# Designing a minibinder against nitroreductase

Nitroreductase target sequence: MSGRSSGPPRVIVKATEPVARALAGRRWFPLWAVIHHRGRRSGTAYATPVALVPTVNPHEIVIGLPWGVQTNWAHNVIAAGGATLRWKGRDQPVVAPRIVEAAEAATLARPAFRPIVRRMPAAIVLERA

Starting minibinder sequence: SSSVRRGLLRLFIAEFDEFKRIVAELEREAEEQGETEEQRERREAILQALMSHFYRLYFLLVA

Computed backbone of the complex, before any changes:
């Protein structure tokens, strides 16, 4: 049997690229931010657009992880012990990064948002410095 | 109306679950093909932006 795995995932990525670029231009929307991190081995700087989960504690930052605990940019942040979050036109230092399961992340979210947070593969939690 | 909003939320959650499945398949394919660091970061940035779009739409529906 052929081991080809060229199905819907590649088509979905191609179809969503224009939408992702359009959304990047709306990073001034209140829940939209950019997290800056560096490759653990290369030191190369990267910037990843993210959405912030509305939280009960305003000093906690919660971001969903599409690859779950394997999300590489999140591990770059863990290795550095923090990151800079570009949010509302300002650079906000964030510290104490930890990757958590969806259930724990949901407890940090404001109640109305818990259903979607519980369905995230995982999340990274940080604190405003 | 609240009935329409609840129906849209159920549909959104179903689409979000399918999105998670697709992301898992993309990860498996990327590991098989041996991505460079730059390729992986670019792929992750695109998918993170798309996931952020899903969060934003959900947040607007519940706000």
């Amino acid at each position: 049997m052929s081991g080809r795995s060229s199905g819907p995932p590649r088509v979905i990525v191609k179809a969503t690229e224009p939408v992702a670029r359009a959304l990047a231009g709306r990073r001034w929307f209140p829940l939209w931010a950019v997290i800056h991190h560096r490759g653990r081995r290369s030191g190369t700087a990267y910037a990843t657009p993210v959405a912030l989960v509305p939280t009960v504690n305003p000093h906690e930052i919660v971001i969903g992880l599409p690859w779950g605990v394997q999300t590489n940019w999140a591990h770059n942040v863990i290795a550095a012990g923090g990151a800079t979050l570009r949010w509302k036109g300002r650079d906000q230092p964030v510290v104490a990064p930890r990757i958590v399961e969806a259930a724990e992340a949901a407890t940090l979210a404001r109640p109305a948002f818990r259903p979607i947070v519980r369905r995230m593969p995982a999340a990274i939690v940080l604190e405003r410095a | 109306s609240s009935s329409v909003r609840r129906g849209l939320l159920r549909l959104f959650i179903a689409e979000f679950d399918e999105f998670k499945r697709i992301v898992a398949e993309l990860e498996r394919e990327a590991e098989e093909q041996g991505e460079t660091e730059e390729q992986r970061e670019r792929r992750e940035a695109i998918l993170q932006a798309l996931m952020s779009h899903f969060y934003r739409l959900y947040f607007l529906l519940v706000a």

Every structure and binding outcome described here is a computational prediction, with nothing measured.

## Step 1: E25→L

The starting design is our first reference, the design that a step modifies and is compared with. Its E25, in helix 1, has no lasting contact with the target. Does E25→L improve or worsen predicted binding?

Neither; it looks neutral, and the reference is unchanged. Leucine finds no partner either, which probably explains why removing the charge matters so little.

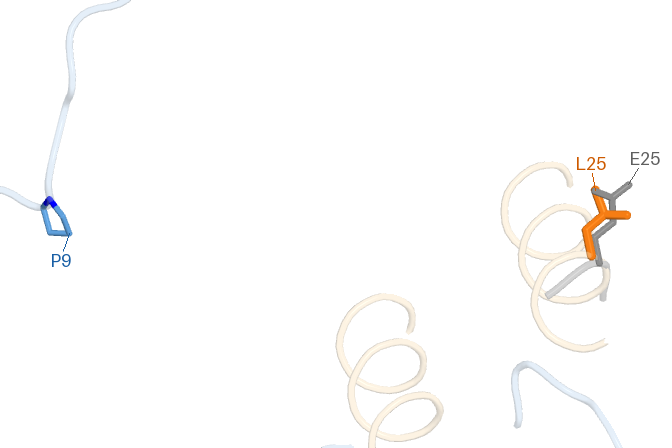
E25→L near target P9, with the old side chain in gray, the new one in orange and target residues in blue. These views use one predicted model apiece and draw its polar contacts as dashes; the discussion ignores those that don't recur across predictions.

## Step 2: Y55→F

Binder Y55, in helix 2, rests against target A51, I116 and M120. Does Y55→F weaken or strengthen the modelled association?

It strengthens it, and this variant becomes the reference. F55 keeps target A51 and I116, leaves M120, and adds L31, V53, P54 and F113. Without the hydroxyl, which is costly to bury unpaired, the ring can probably settle more fully among these nonpolar residues.

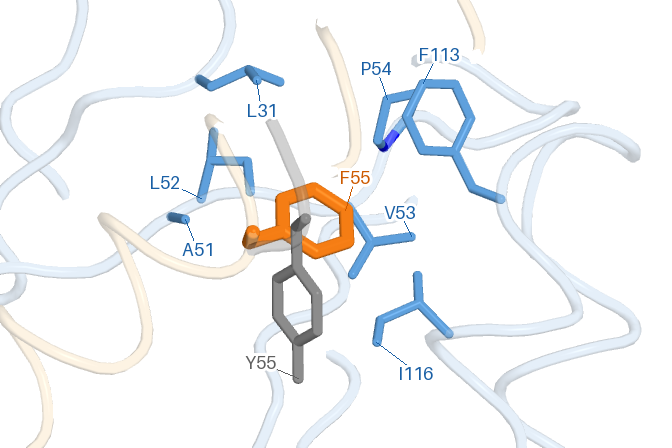
Y55→F with target L31, A51, V53, P54, F113 and I116.

## Step 3: F16→E + L47→W

Binder F16, in helix 1, lies against target I116, R119 and M120, while L47, in helix 2, meets target W67. Would F16→E + L47→W be expected to tighten the grip?

No, the predicted grip is far weaker, and both substitutions are dropped. The binder can no longer be placed reliably, so its new contacts are unknown. A charge on a largely nonpolar patch or an oversized ring beside target W67 could each be responsible.

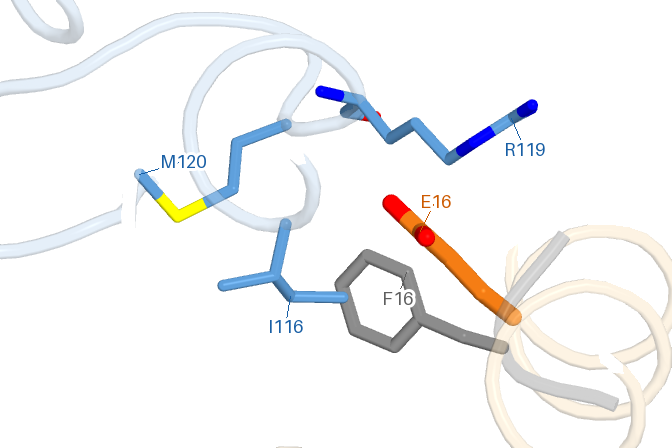
F16→E with target I116, R119 and M120, the variant overlaid on the earlier pose.

## Step 4: L26→Y + I46→F

Binder L26, in helix 1, touches target P9; I46, in helix 2, has no regular partner. What is the expected effect of L26→Y + I46→F?

Binding is expected to diminish, so the reference stands. Y26 only grazes target I12, F46 gains no stable contact, and the binder shifts position. The added bulk may disturb its seating, though neither ring can be singled out.

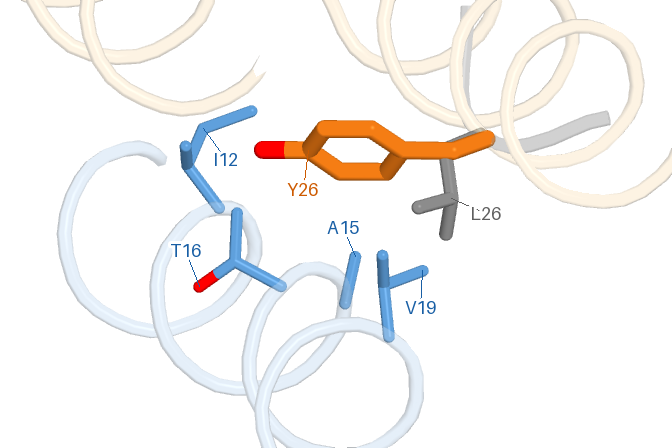
L26→Y with target I12, A15, T16 and V19, the old binder overlaid on the new pose.

## Step 5: S52→T + Y58→F

In helix 2, binder S52 touches target A51 and hydrogen-bonds to its backbone. Binder Y58 bonds to the backbone of target A112 and leans on F113 and I116. Can you tell whether S52→T + Y58→F improves or worsens predicted binding?

It worsens it, and neither is kept. T52 touches target V50 and A51, and F58 retains its nonpolar contacts, but both hydrogen bonds disappear. The branched threonine may fit poorly, or the tyrosine hydroxyl may be missed.

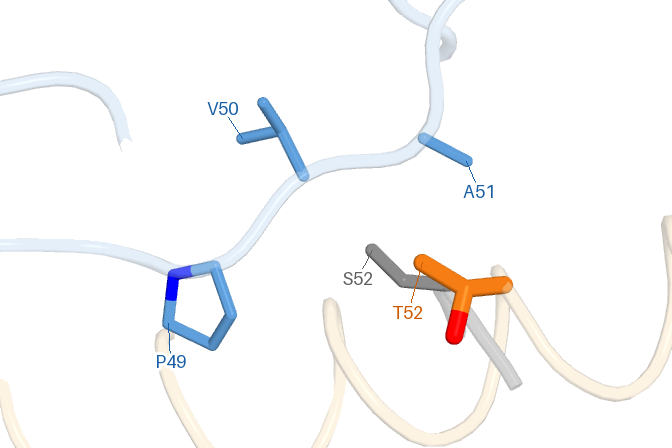
S52→T with target P49, V50 and A51.

## Step 6: E37→Q + L60→F

Early in helix 2, binder E37 hydrogen-bonds to target S42 and Y46. Near the other end, L60 contacts target L23 and W28. Does the E37→Q + L60→F variant weaken or strengthen the computed association?

It weakens it greatly and is discarded. Q37 loses both bonds and merely brushes target N72, while F60 comes away from the target. A neutral amide may be a poor replacement for a carboxylate accepting bonds from two hydroxyls, but the loss at 60 could also contribute.

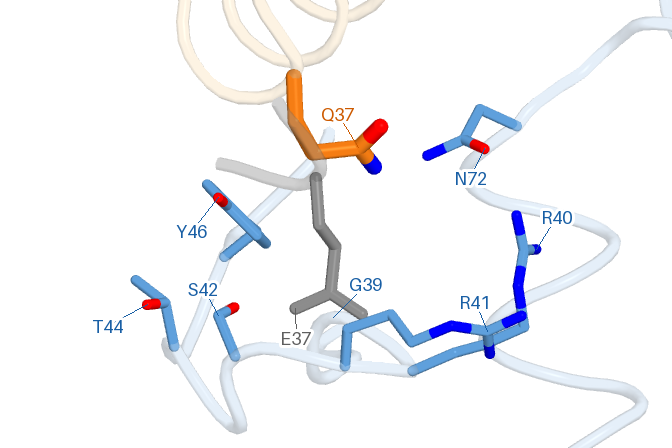
E37→Q with target S42, T44, Y46 and N72.

## Step 7: L50→I

Binder L50, midway along helix 2, touches target I12 and V13. Would L50→I strengthen the modelled grip?

No, predicted binding stays roughly where it was, and L50 remains. Isoleucine keeps only target V13, which binder I46 now also reaches. This patch seems to tolerate either shape of aliphatic side chain.

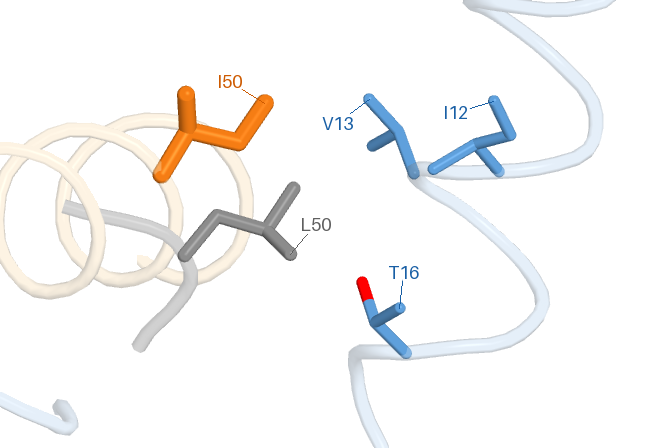
L50→I with target I12, V13 and T16.

## Step 8: S52→A + R56→H

Binder S52 bonds to the backbone of target A51, and R56, a turn further along, lies against target L31 and W32. What effect should we expect from S52→A + R56→H?

The pair is expected to enhance binding and joins the reference. A52 nestles against target W32 and A51, H56 meets F29, and binder E44 gains a hydrogen bond to target W67. A methyl group and a compact ring may suit this nonpolar surface better than a hydroxyl and a long charged chain. The credit cannot be divided, but the serine's bond appears dispensable.

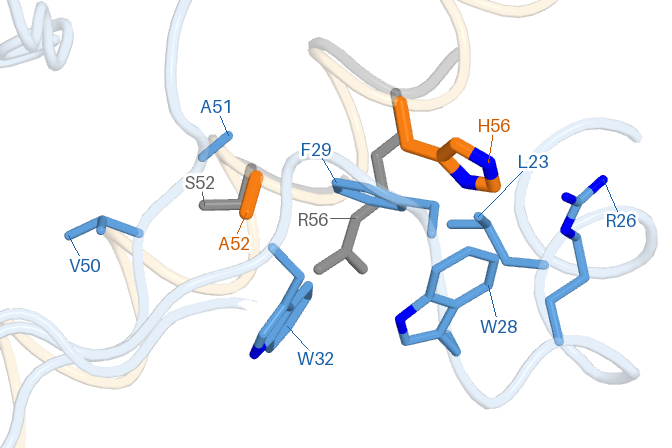
S52→A + R56→H with target F29, W32, V50 and A51.

## Step 9: L47→P

Binder L47 sits within helix 2, against target W67. Does L47→P improve or worsen binding in the prediction?

It worsens it sharply, so leucine stays. P47 still touches target W67, but binder E44 loses its bond to that residue and its packing against target W73. Proline lacks the backbone NH that a helix needs, and probably distorts this stretch.

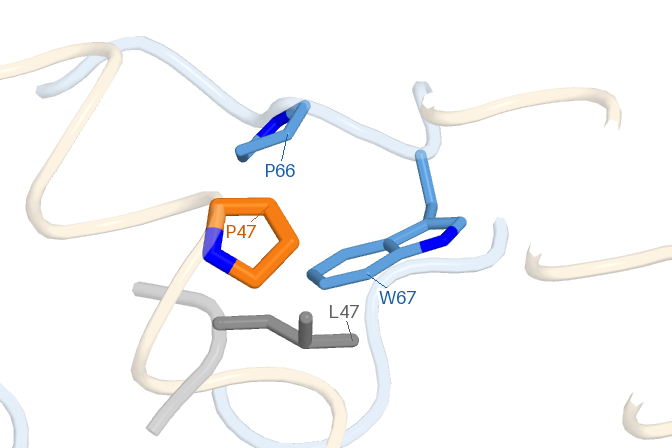
L47→P with target P66 and W67.

## Step 10: I13→F

Binder I13, in helix 1, contacts only target R119. Does I13→F weaken or strengthen the predicted association?

It strengthens it, giving a new reference. F13 spans target P115, I116 and R119. The broad ring probably covers enough of this target helix to outweigh the losses elsewhere, which include the salt bridge from binder D17 to target R119.

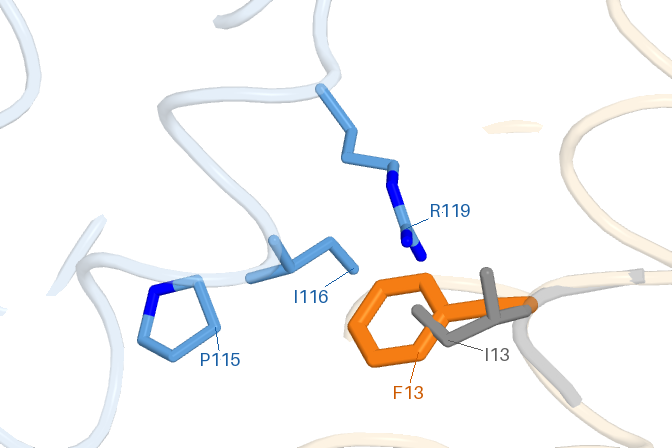
I13→F with target P115, I116 and R119, the old binder overlaid on the new pose.

## Step 11: E41→L + H56→L

In helix 2, binder E41 touches target Y46 and hydrogen-bonds to N72 and N76. Binder H56 now contacts target F29, L31 and W32. Would E41→L + H56→L be expected to firm up the grip?

No, the modelled grip weakens, and the pair is set aside. L41 touches target H37, Y46, N72 and W73, but its side chain cannot hydrogen-bond, and L56 retains only F29. Lost polar pairing, reduced ring contact, or both may be the cause.

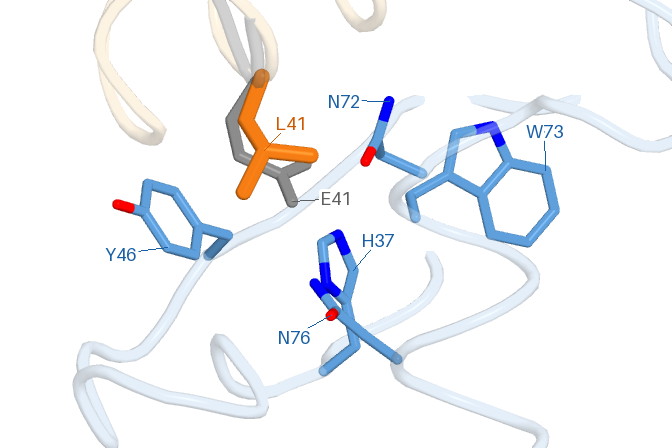
E41→L with target H37, Y46, N72, W73 and N76, the old binder overlaid on the new pose.

## Step 12: E35→K + E37→L

Binder E35, in the loop between the helices, has no settled target partner, while E37 bonds to target S42 and Y46. What is the expected effect of E35→K + E37→L?

Binding is expected to fall steeply, and both glutamates stay. K35 remains unengaged, and L37 touches target N72 without either bond. Together with step 6, this suggests that E37 is an anchor, although it changes alongside another residue both times.

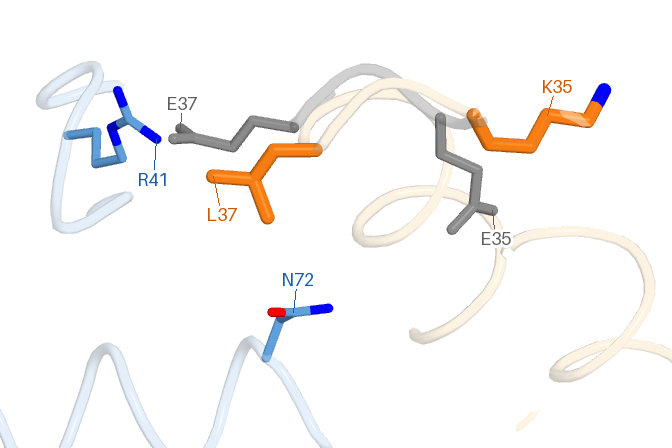
E35→K + E37→L with target R41 and N72, the old binder overlaid on the new pose.

## Step 13: E29→Q + E38→A

Binder E29, in helix 1, is clear of the target, and E38, in helix 2, just skims target Y46. Can you tell whether E29→Q + E38→A improves or worsens computed binding?

Neither; the result is about the same, and the reference holds. Q29 and A38 are as peripheral as the glutamates, whose charges seem to add little.

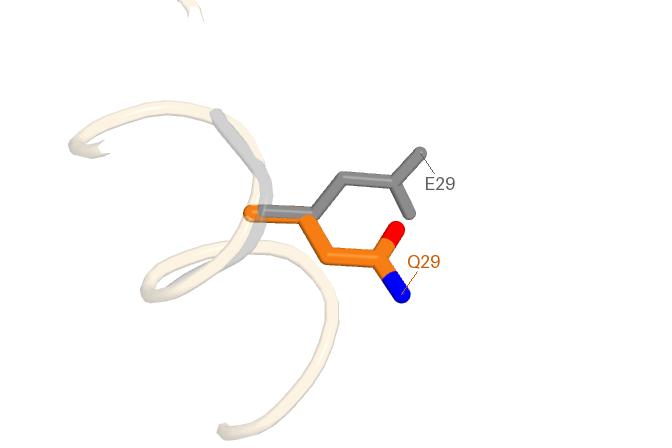
E29→Q, with no target residue near enough to draw and the old binder overlaid on the new pose.

## Step 14: F13→E + A52→G

Binder F13 covers target P115, I116 and R119, and A52 fits against target W32, V50 and A51. Does the F13→E + A52→G variant weaken or strengthen the modelled association?

It weakens it and is not carried forward. E13 forms a salt bridge with target R119 but gives up P115 and I116, while G52 hardly reaches W32 and A51. Both sites lose nonpolar contact, and glycine tends to loosen helices; the new bridge apparently cannot compensate.

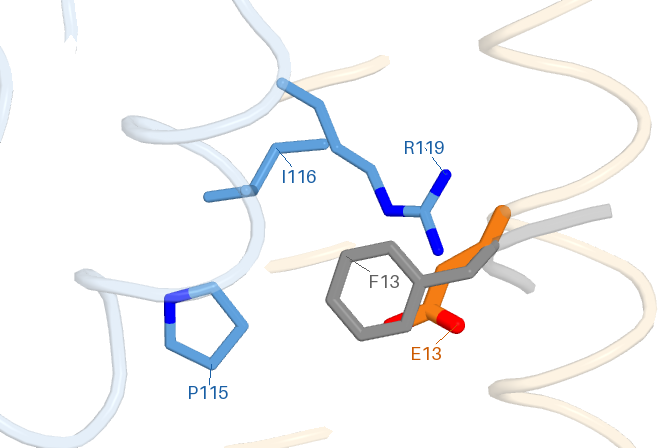
F13→E with target P115, I116 and R119.

## Step 15: Q33→R

Binder Q33, at the end of helix 1, touches target P9. Would Q33→R strengthen the predicted grip?

No, it stays about level, and Q33 remains. Arginine loses that contact and finds no replacement, suggesting that this edge contributes little.

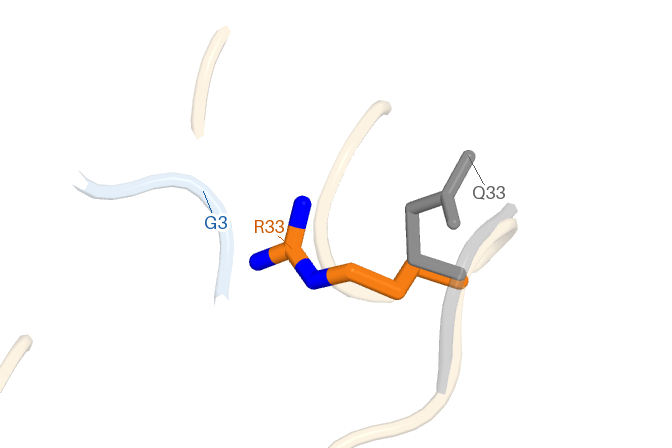
Q33→R near target G3, the old binder overlaid on the new pose.

## Step 16: F13→L

The ring of binder F13 lies across target P115, I116 and R119. What effect is expected from F13→L?

It is expected to diminish binding, so F13 stays. Leucine reaches only target R119, as isoleucine did, and the return of binder D17's salt bridge does not make up the difference. Being nonpolar seems insufficient here without the ring's breadth.

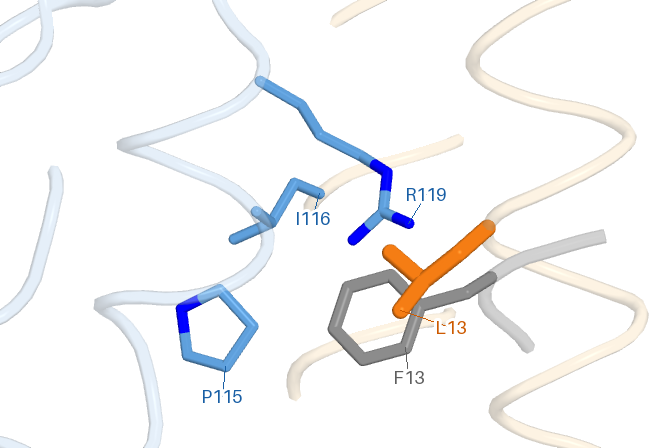
F13→L with target P115, I116 and R119.

## Step 17: E38→V

Binder E38 makes only glancing contact with target Y46. Does E38→V improve or worsen predicted binding?

Neither, and the reference is retained. Valine is just as marginal against target Y46. As with alanine, the position seems too far out for its chemistry to count.

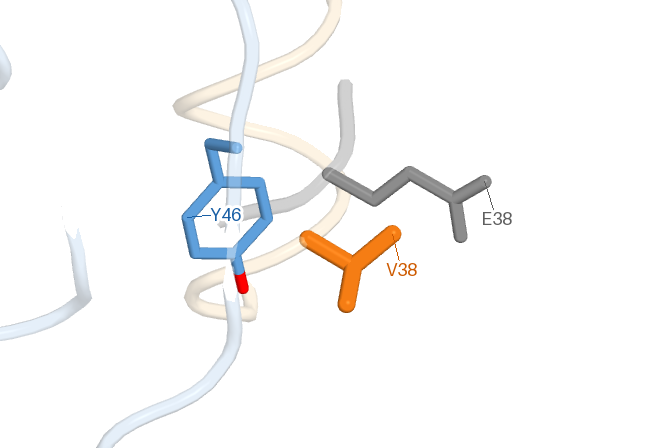
E38→V with target Y46.

## Step 18: K20→R + M51→A

Binder K20, in helix 1, hydrogen-bonds to the backbone of target R119 and touches P121. Binder M51, in helix 2, contacts target G64, L65, P66 and M120. Does K20→R + M51→A weaken or strengthen the computed association?

It strengthens it, and the variant becomes the reference. R20 keeps the bond and lies along target R119, M120 and P121, while binder A51 touches only target P66. Binder F16 gains target M120, and D17 regains its salt bridge to target R119. Arginine's broader tip may cover this loop better, and alanine may make room, but their separate effects are unknown.

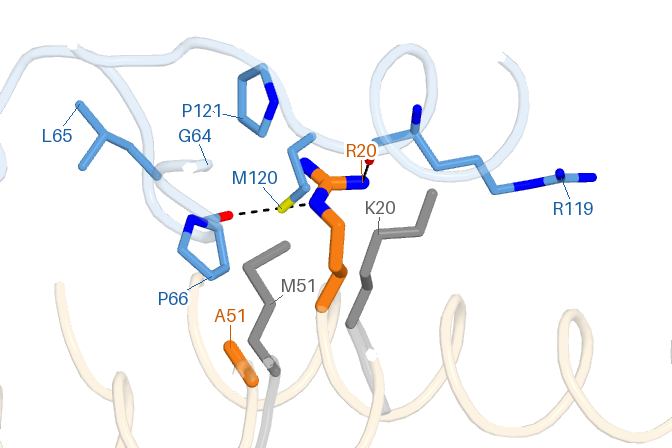
K20→R + M51→A with target G64, L65, P66, R119, M120 and P121.

## What the predictions favor

The best design carries I13→F + K20→R + M51→A + S52→A + Y55→F + R56→H. It is predicted to bind far better than the start, with a confidently modelled interface.

Final sequence: SSSVRRGLLRLFFAEFDEFRRIVAELEREAEEQGETEEQRERREAILQALAAHFFHLYFLLVA

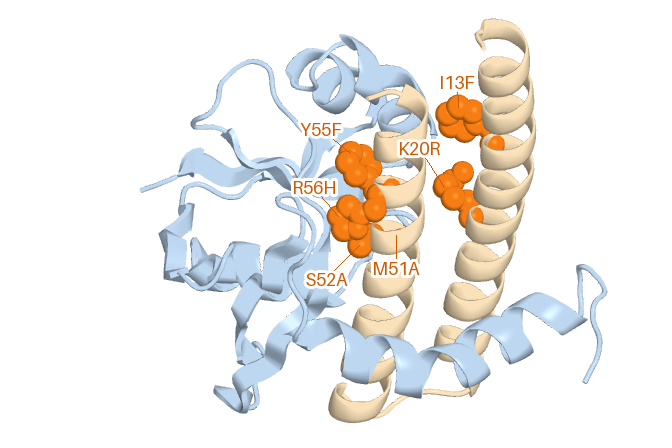
The whole final complex, with the target in pale blue, the binder in pale orange and side chains that differ from the start as orange spheres.

The predictions favor aromatic rings around the target helix bearing F113, P115, I116 and R119. Phenylalanine at binder positions 13 and 55 has the clearest support, since each is tested alone. Binder F16, Y58 and F59 extend this surface, with R20 and D17 adding polar contacts to target R119.

Along the middle of helix 2, they favor an unbroken helix with leucine at 47 against target W67, alanines at 51 and 52, and histidine at 56 beside target F29 and W32. The evidence for the last three comes from paired substitutions.

At the start of that helix, they favor keeping the hydrogen bonds: binder E37 to target S42 and Y46, and E41 to target N72 and N76. Binder E44 and Q48, never varied, continue the network around target W73.

The predictions argue against proline at 47 and leucine at 13 and, less directly, against replacing E37 or E41, putting acids at 13 or 16, using glycine or threonine at 52, and adding rings at 26 and 46. The substitutions tried at peripheral binder positions 25, 29, 33 and 38 make little predicted difference.